The target is a GIY-YIG domain-containing protein from Actinomycetes: MPYMYMLRCADGTLYAGSTWGLDGRLVQHQSGSGAKYTARRLPVRLVYYEEFDSIAAAFAREHTVQGWLRRRKDALIAGGPGMRVREDGVHEPARWAAET

The starting design is a helical minibinder of 87 residues: SDEDEEDLEEVFEELEDVDPEDQEEIALLLMKAVFYIKLIIAKKGVKAVKAPFKRVKEYRDKYLSEEMKERIAKEGFDEVEEIVENN

This is the structural model for those sequences.
């Protein structure tokens, strides 16, 4: 199942990526084998993800998000159509959290 | 645009660093390259991507198993290959 996802890095910056396998990709990032950007900014944590029907759709979404200013990326995590991941590890719909 | 071509080159740089036995990661990076190639085609036409698409095909043929080649073909690789080869 393809995903577009976002990580919060140790320096507070956000990283956006896409993958067919979210759990495996997270392990790669957390071990320093994911991307040069995140390897230099460990630890990283999953904060947001969206599921898609194809990897091409995930890449298109990633490309769009990468062009956004930080405030707009924060708004996506706070209330977007996907899932956000709390610091306690609980996954919840971001829109549900914004409405409560 | 120039950003799409820069992004494509970054994908090739990541391919150079990937474990050559990591079939899923190589396939993912090749499909990401195909994504940027499609954006460049839309803005500059197919001739602009002949060389980078040849690099993508060479990587596929050298490193991917037949099973993974079939997977990416169904994910859109073959559609783009047909566009590039027939124009």
């Amino acid at each position: 199942m393809p995903y577009m996802y976002m990580l919060r890095c140790a320096d507070g910056t956000l990283y956006a990526g896409s993958t067919w396998g979210l759990d495996g990709r997270l392990v790669q990032h957390q071990s320093g084998s994911g991307a040069k950007y995140t390897a230099r900014r460990l630890p990283v944590r999953l904060v947001y993800y969206e599921e898609f029907d194809s990897i091409a759709a995930a890449f298109a979404r990633e490309h769009t998000v990468q062009g956004w200013l930080r405030r707009r990326k924060d708004a996506l995590i706070a209330g977007g159509p996907g899932m956000r991941v709390r610091e306690d590890g609980v996954h919840e719909p971001a829109r549900w959290a914004a409405e409560t | 645009s120039d950003e799409d071509e820069e992004d494509l080159e970054e994908v090739f740089e990541e391919l150079e660093d990937v474990d050559p036995e990591d079939q899923e990661e190589i396939a993912l990076l090749l499909m990401k390259a195909v994504f940027y190639i499609k954006l460049i085609i839309a803005k500059k036409g197919v001739k602009a991507v002949k060389a980078p698409f040849k690099r993508v095909k060479e990587y596929r043929d050298k490193y991917l198993s037949e099973e993974m080649k079939e997977r990416i073909a169904k994910e859109g690789f073959d559609e783009v290959e047909e566009i590039v080869e027939n124009n």

The site on the target centres on a largely nonpolar patch, formed by Trp20 in a loop and by Ile55, Phe59, Ala60 and His63 along a helix. The binder lays helix 2 across it. Binder Leu28 nestles among target Thr19, Trp20, Ile55 and Phe59, while binder Phe35 covers target Phe59, Ala60 and His63. Binder Glu24, Ala27, Met31 and Arg71 gather around target Trp20, and polar contacts line the rim.

Every structure and every effect on binding described here is computed, and none is measured. Each step makes replacements in the parent, the best binder design so far.

## Step 1: Positions 22 and 31

Asp22→Asn + Met31→Trp scores far below the parent. In the parent, the binder's loop residue Asp22 hydrogen-bonds to target Gln28, and its Met31 rests against target Trp20. The variant cannot be placed reliably on the target, so its contacts are unknown. A rigid indole may fit poorly where a flexible methionine sits, but either replacement could be responsible.

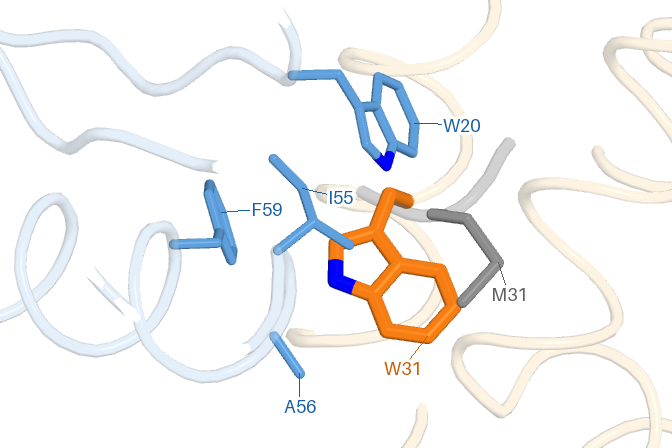
Met31→Trp, with the old side chain in gray, the new one in orange, and target Trp20, Ile55, Ala56 and Phe59 in blue. In every panel, a dashed line is a polar contact in that particular model; the description keeps to bonds found in a majority of the models.

## Step 2: Position 31

Met31→Glu alone also scores far below the parent. The glutamate still lies against target Trp20 and now reaches target Ile55 too. Both neighbours are hydrophobic, so the likely cost is shielding a carboxylate from water with no positive partner. An added contact need not be a favorable one.

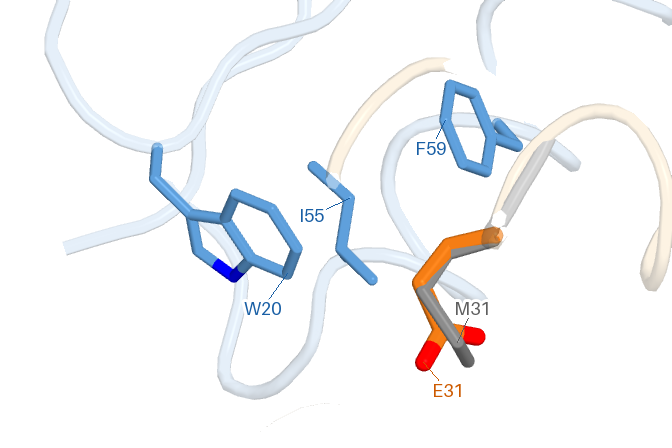
Met31→Glu beside target Trp20, Ile55 and Phe59.

## Step 3: Positions 25 and 32

With Glu25→Asp + Lys32→Phe, the design falls far below the parent. On helix 2 of the parent, Glu25 forms a salt bridge with target Arg25, while Lys32 lies along target Phe59 and pairs with target Glu62. No dependable arrangement emerges for the variant. Aspartate has a shorter reach and phenylalanine has no charge, so both salt bridges may suffer.

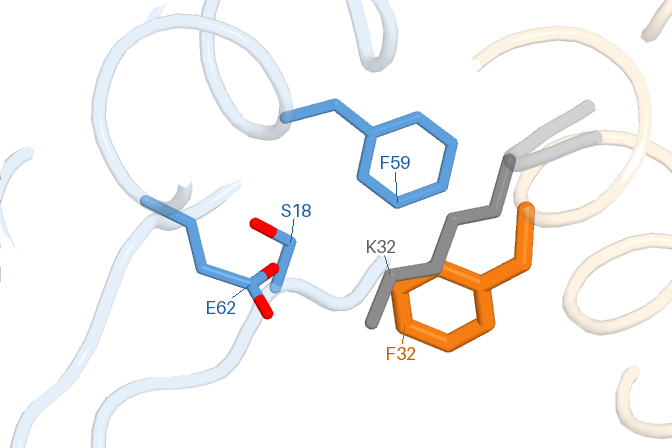
Lys32→Phe with target Ser18, Phe59 and Glu62.

## Step 4: Positions 27 and 35

Ala27→Ile + Phe35→Asn lands far below the parent. Binder Ala27 originally sits against target Trp20, and binder Phe35 spreads over the target helix at Phe59, Ala60 and His63. How the variant docks is uncertain. Isoleucine might crowd the tryptophan, and a small polar amide is probably a weak substitute for a broad nonpolar ring.

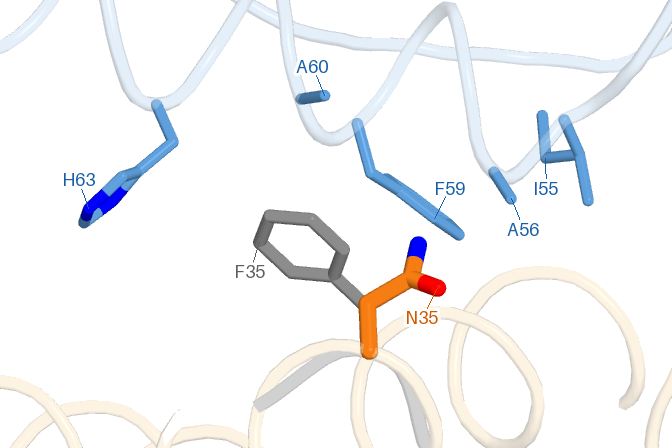
Phe35→Asn, overlaid on the parent's pose, with target Ile55, Ala56, Phe59, Ala60 and His63.

## Step 5: Positions 24 and 35

The pair Glu24→Ile + Phe35→Thr scores far below the parent. It alters helix 2 both where Glu24 touches target Trp20 and where Phe35 meets the target helix, and the prediction settles on no clear complex. Threonine offers much less surface than phenylalanine, and both new residues are beta-branched, which tends to suit helices poorly. These effects cannot be separated here.

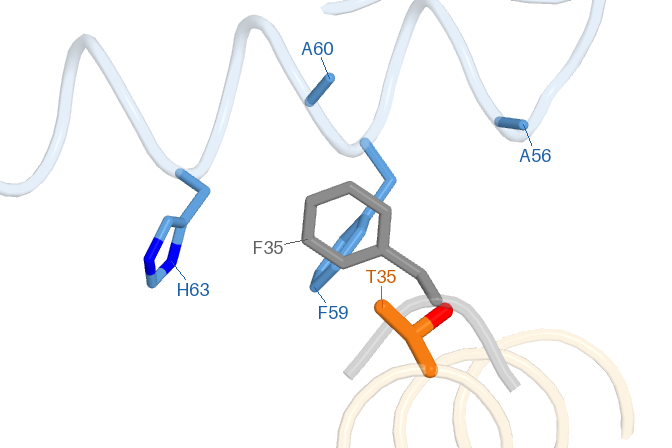
Phe35→Thr facing target Ala56, Phe59, Ala60 and His63.

## Step 6: Positions 31 and 52

Met31→Phe + Pro52→Lys comes in far below the parent. Binder Met31 contacts target Trp20, whereas binder Pro52, in helix 3, has no lasting contact with the target. The variant's placement is too uncertain to interpret. The ring could disturb the interface directly, or losing the proline could alter the binder's own shape.

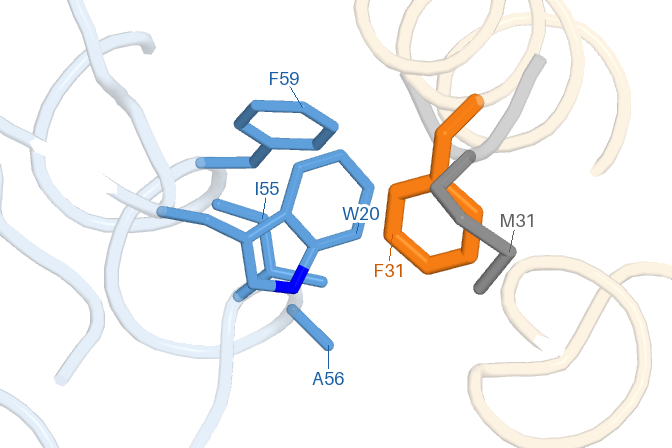
Met31→Phe near target Trp20, Ile55, Ala56 and Phe59.

## Step 7: Position 31

On its own, Met31→Phe scores far below the parent, again without a trustworthy docked structure. This replacement is therefore enough to cause a large drop without the proline change. Taken with the tryptophan and glutamate variants, it suggests that the space beside target Trp20 suits a side chain that is both flexible and nonpolar.

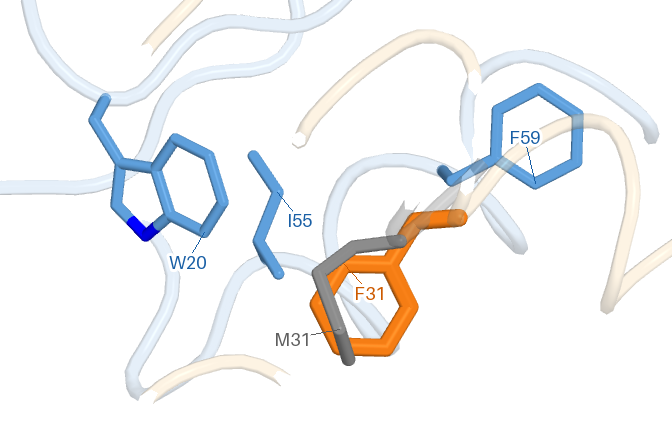
Met31→Phe with target Trp20, Ile55 and Phe59.

## Step 8: Positions 28 and 71

Leu28→Phe + Arg71→Asn puts the design far below the parent. Binder Leu28 occupies the middle of the nonpolar patch, and binder Arg71 reaches from helix 4 to lean on target Trp20. The new contacts cannot be read with confidence. Phenylalanine may be the wrong shape for the central hollow, and asparagine may be too short to reach the tryptophan.

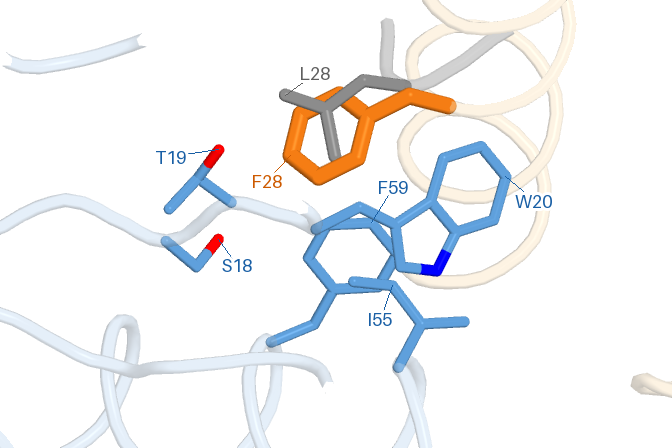
Leu28→Phe among target Ser18, Thr19, Trp20, Ile55 and Phe59.

## Step 9: Position 28

The single replacement Leu28→Asp scores far below the parent. Leucine fits between target Thr19, Trp20, Ile55 and Phe59, and with aspartate the binder finds no well-defined position. A short, charged side chain presumably gives up hydrophobic packing and is costly to bury among these residues.

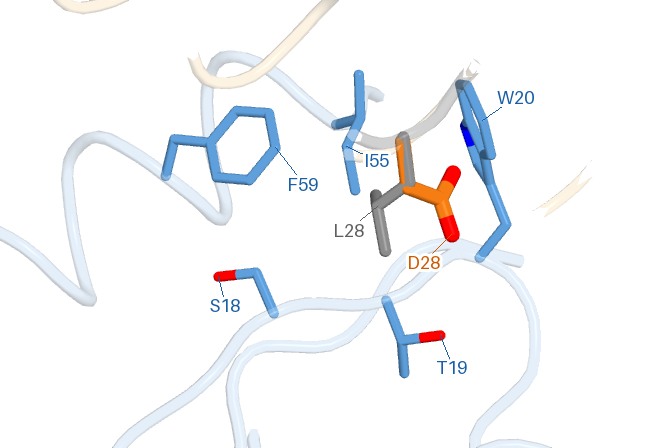
Leu28→Asp, overlaid on the parent's pose, with target Ser18, Thr19, Trp20, Ile55 and Phe59.

## Step 10: Positions 17 and 35

Asp17→Asn + Phe35→Ile ends up far below the parent. The first replacement removes the charge through which binder helix 1 pairs with target Lys36. The second stays hydrophobic but removes the flat ring lying on target Phe59, Ala60 and His63. Either loss could matter, and there is no reliable complex to distinguish them.

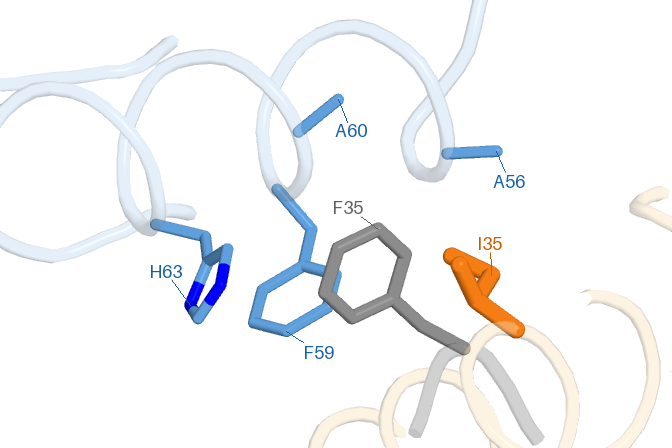
Phe35→Ile opposite target Ala56, Phe59, Ala60 and His63.

## Step 11: Positions 32 and 71

Together, Lys32→Leu + Arg71→Trp score far below the parent. Long charged side chains can also supply packing: binder Lys32 lies on target Phe59, and binder Arg71 on target Trp20. The variant's docking is unresolved. Leucine cannot keep the salt bridge to target Glu62, and tryptophan may not fit where arginine does, so extra hydrophobicity is no guarantee of improvement.

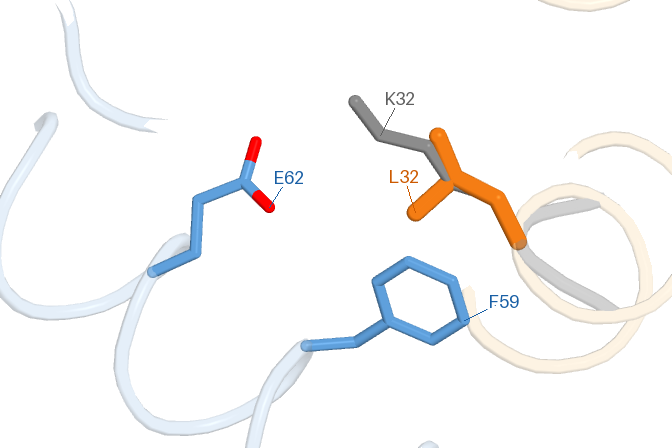
Lys32→Leu, overlaid on the parent's pose, with target Phe59 and Glu62.

## Step 12: Positions 17 and 71

Asp17→Glu + Arg71→Tyr scores far below the parent. Glutamate retains the charge that pairs with target Lys36 but lengthens the side chain, while tyrosine puts a stiff ring in place of the arginine beside target Trp20. No convincing complex is predicted. Every replacement of binder Arg71 so far accompanies another change, so its own importance remains unsettled.

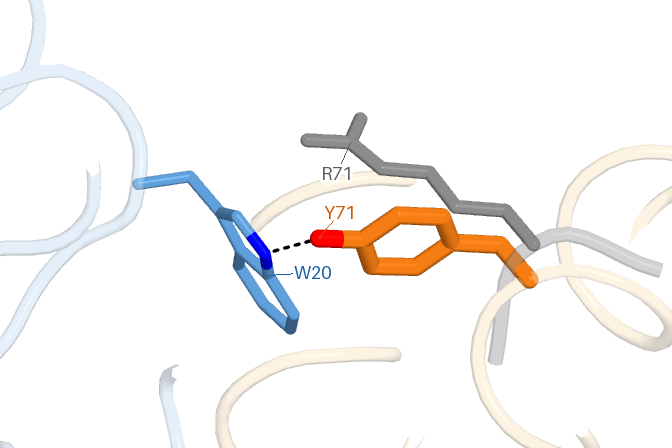
Arg71→Tyr next to target Trp20.

## Step 13: Position 35

By itself, Phe35→Leu drops the design far below the parent. The leucine keeps contact with target Phe59 but misses Ala60 and His63, and binder Leu39 also loses touch with target His63. Elsewhere, binder Glu24 gains a hydrogen bond to the backbone of target Gly21, binder Tyr36 meets target His63, and binder Ile72 meets target Trp20.

These gains do not compensate. The ring's breadth seems to matter beyond its hydrophobicity, which agrees with the asparagine, threonine and isoleucine variants.

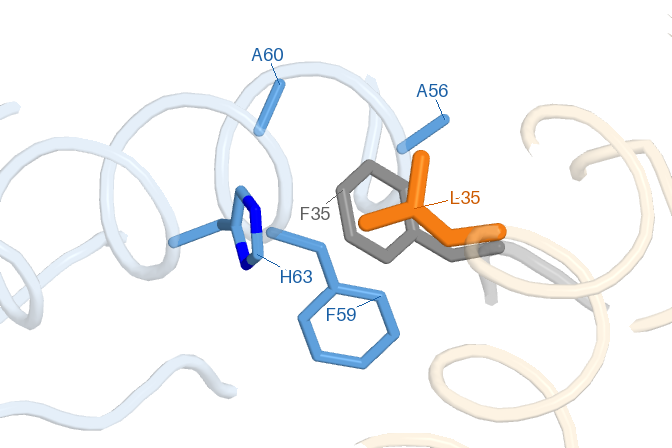
Phe35→Leu with target Ala56, Phe59, Ala60 and His63.

## Step 14: Positions 28 and 35

The variant Leu28→Tyr + Phe35→Asp scores far below the parent. Both original side chains lie against target Phe59, and without them the binder's position is ill-defined. Tyrosine adds bulk and a hydroxyl at the centre of the patch, while aspartate exchanges a ring for a charge. Each plausibly disrupts nonpolar packing.

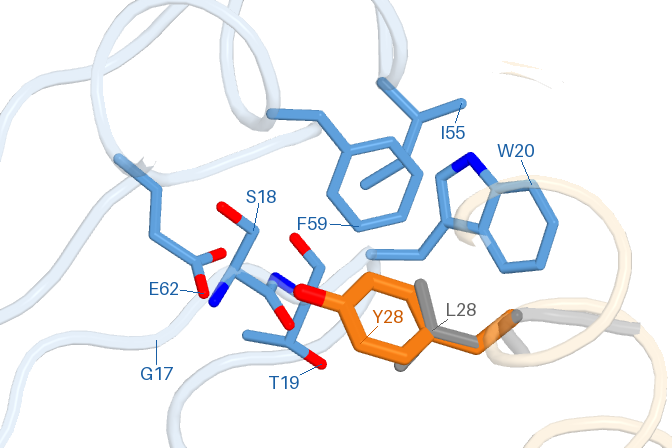
Leu28→Tyr, overlaid on the parent's pose, with target residues including Thr19, Trp20, Ile55 and Phe59.

## Step 15: Position 36

Tyr36→Leu scores above the parent. On binder helix 2, the tyrosine only grazes target His63 and Gln66, and the leucine makes no persistent target contact. Meanwhile, binder Asp4 gains a hydrogen bond to target His63. The benefit may be indirect, with the smaller side chain letting helix 1 approach the target. This variant becomes the parent.

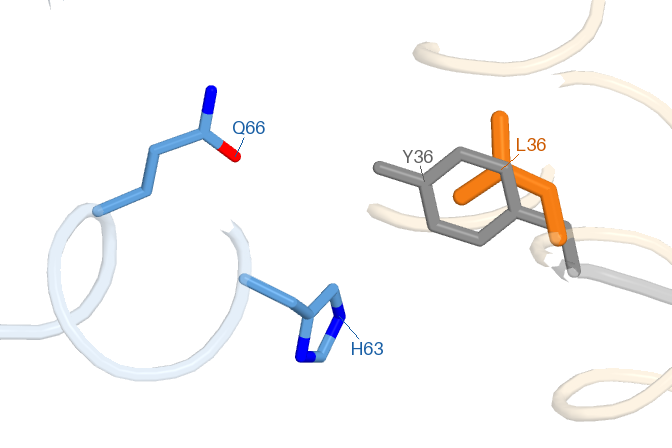
Tyr36→Leu near target His63 and Gln66.

## Step 16: Positions 7 and 25

Asp7→Arg + Glu25→Met lifts the design above the new parent. On binder helix 1, Asp7 has no stable target partner, whereas the longer arginine lies against target Gln66 and hydrogen-bonds to it. Binder position 25 gives up a salt bridge with target Arg25 and a hydrogen bond to target Gln28, and the methionine instead rests along that arginine.

Added reach, added packing or both may explain the gain. Both replacements are carried forward in the parent, alongside Leu36.

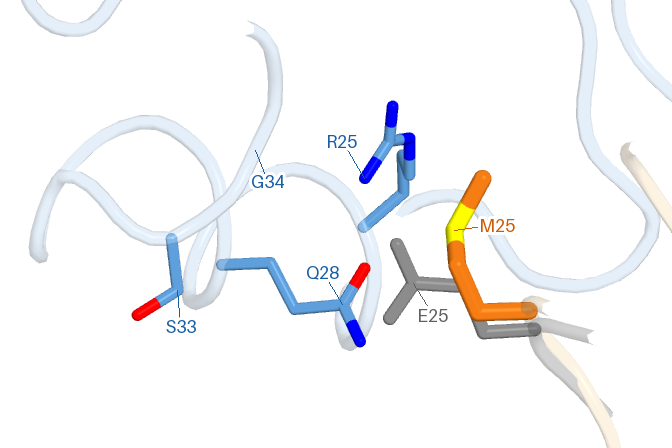
Glu25→Met with target Arg25, Gln28, Ser33 and Gly34.

## Step 17: Positions 17 and 28

Asp17→Thr + Leu28→Asn scores far below the parent. Threonine loses the salt bridge to target Lys36. Asparagine hydrogen-bonds to the backbone of target Ser18 and still touches Trp20, but lacks leucine's packing against target Thr19, Ile55 and Phe59. Binder Met31 also leaves target Trp20, while binder Glu14 picks up a salt bridge with target Arg25 and contact with target Ala35. The new interactions apparently cannot make up for the combined losses at the centre and rim.

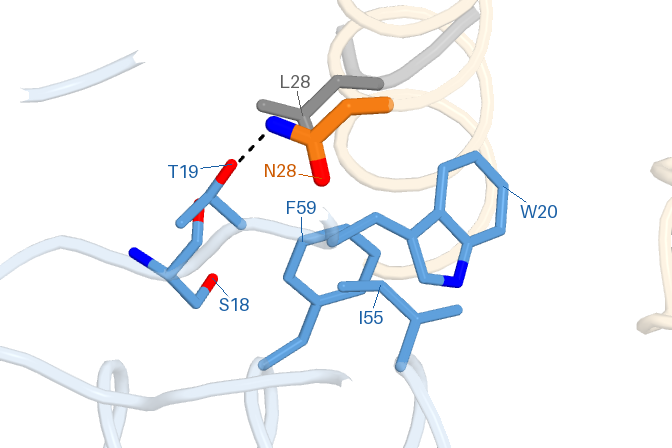
Leu28→Asn among target Ser18, Thr19, Trp20, Ile55 and Phe59.

## Step 18: Positions 22 and 35

With Asp22→His + Phe35→Leu, the design scores below the parent. Histidine loses the hydrogen bond to target Gln28, and leucine touches target Ala56 and Phe59 but not Ala60 or His63. Binder Leu28 also slips off target Phe59. Binder Glu13 gains a salt bridge with target Lys36, and binder Lys32 hydrogen-bonds to the backbone of target Ser18 but comes near the like charge of target Arg25. As in step 13, poorer coverage of the target helix probably contributes.

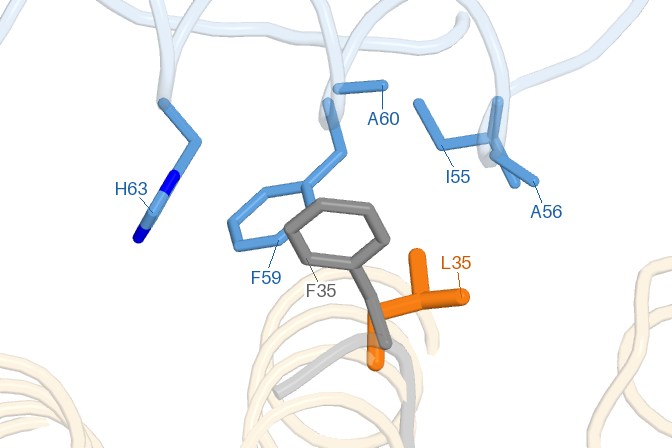
Phe35→Leu beside target Ile55, Ala56, Phe59, Ala60 and His63.

## Step 19: Position 70

Glu70→Lys scores about level with the parent. Neither side chain at this position on binder helix 4 holds a contact with the target, which probably explains why reversing the charge matters so little. The replacement is not kept.

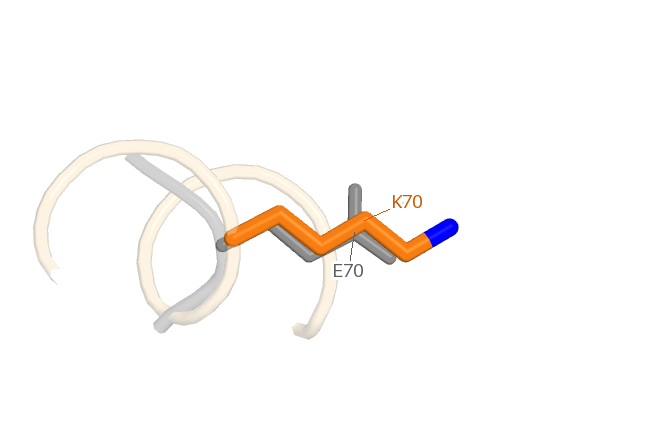
Glu70→Lys, with no target residue near enough to be drawn.

## The resulting design

The best design comes from step 16 and carries Asp7→Arg + Glu25→Met + Tyr36→Leu. It scores far above the starting design, and its interface is predicted with confidence.

Its sequence is: SDEDEERLEEVFEELEDVDPEDQEMIALLLMKAVFLIKLIIAKKGVKAVKAPFKRVKEYRDKYLSEEMKERIAKEGFDEVEEIVENN

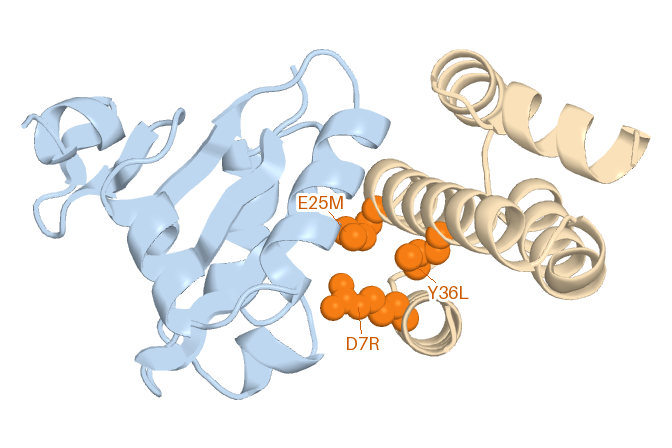
The final complex, with the target in pale blue, the binder in pale orange, and the replaced side chains Arg7, Met25 and Leu36 as orange spheres.

## What this target wants from a binder

The predictions favor a closely fitted nonpolar face on binder helix 2. They prefer leucine at 28 between target Trp20, Ile55 and Phe59, a flexible methionine at 31 against target Trp20 and Phe59, and a phenylalanine ring at 35 spanning target Phe59, Ala60 and His63. Single replacements show that each of these positions matters.

Around this core, the favored design keeps a small Ala27 and a long Arg71 against target Trp20, and Leu39 against target His63. Its Lys32, Asp17 and Asp22 pair with target Glu62, Lys36 and Gln28, respectively, although none of these supporting residues is tested alone. The predicted gains come at the edge of the binder's interface: leucine in place of tyrosine at 36, and the combination of Arg7 reaching target Gln66 with Met25 lying on target Arg25.

The predictions argue against charge at binder positions 28 and 31, an aromatic ring at 31, and a smaller side chain at 35. Paired replacements also cast doubt on rings or a polar amide at 28. They favor preserving the shape of the nonpolar core while refining its rim.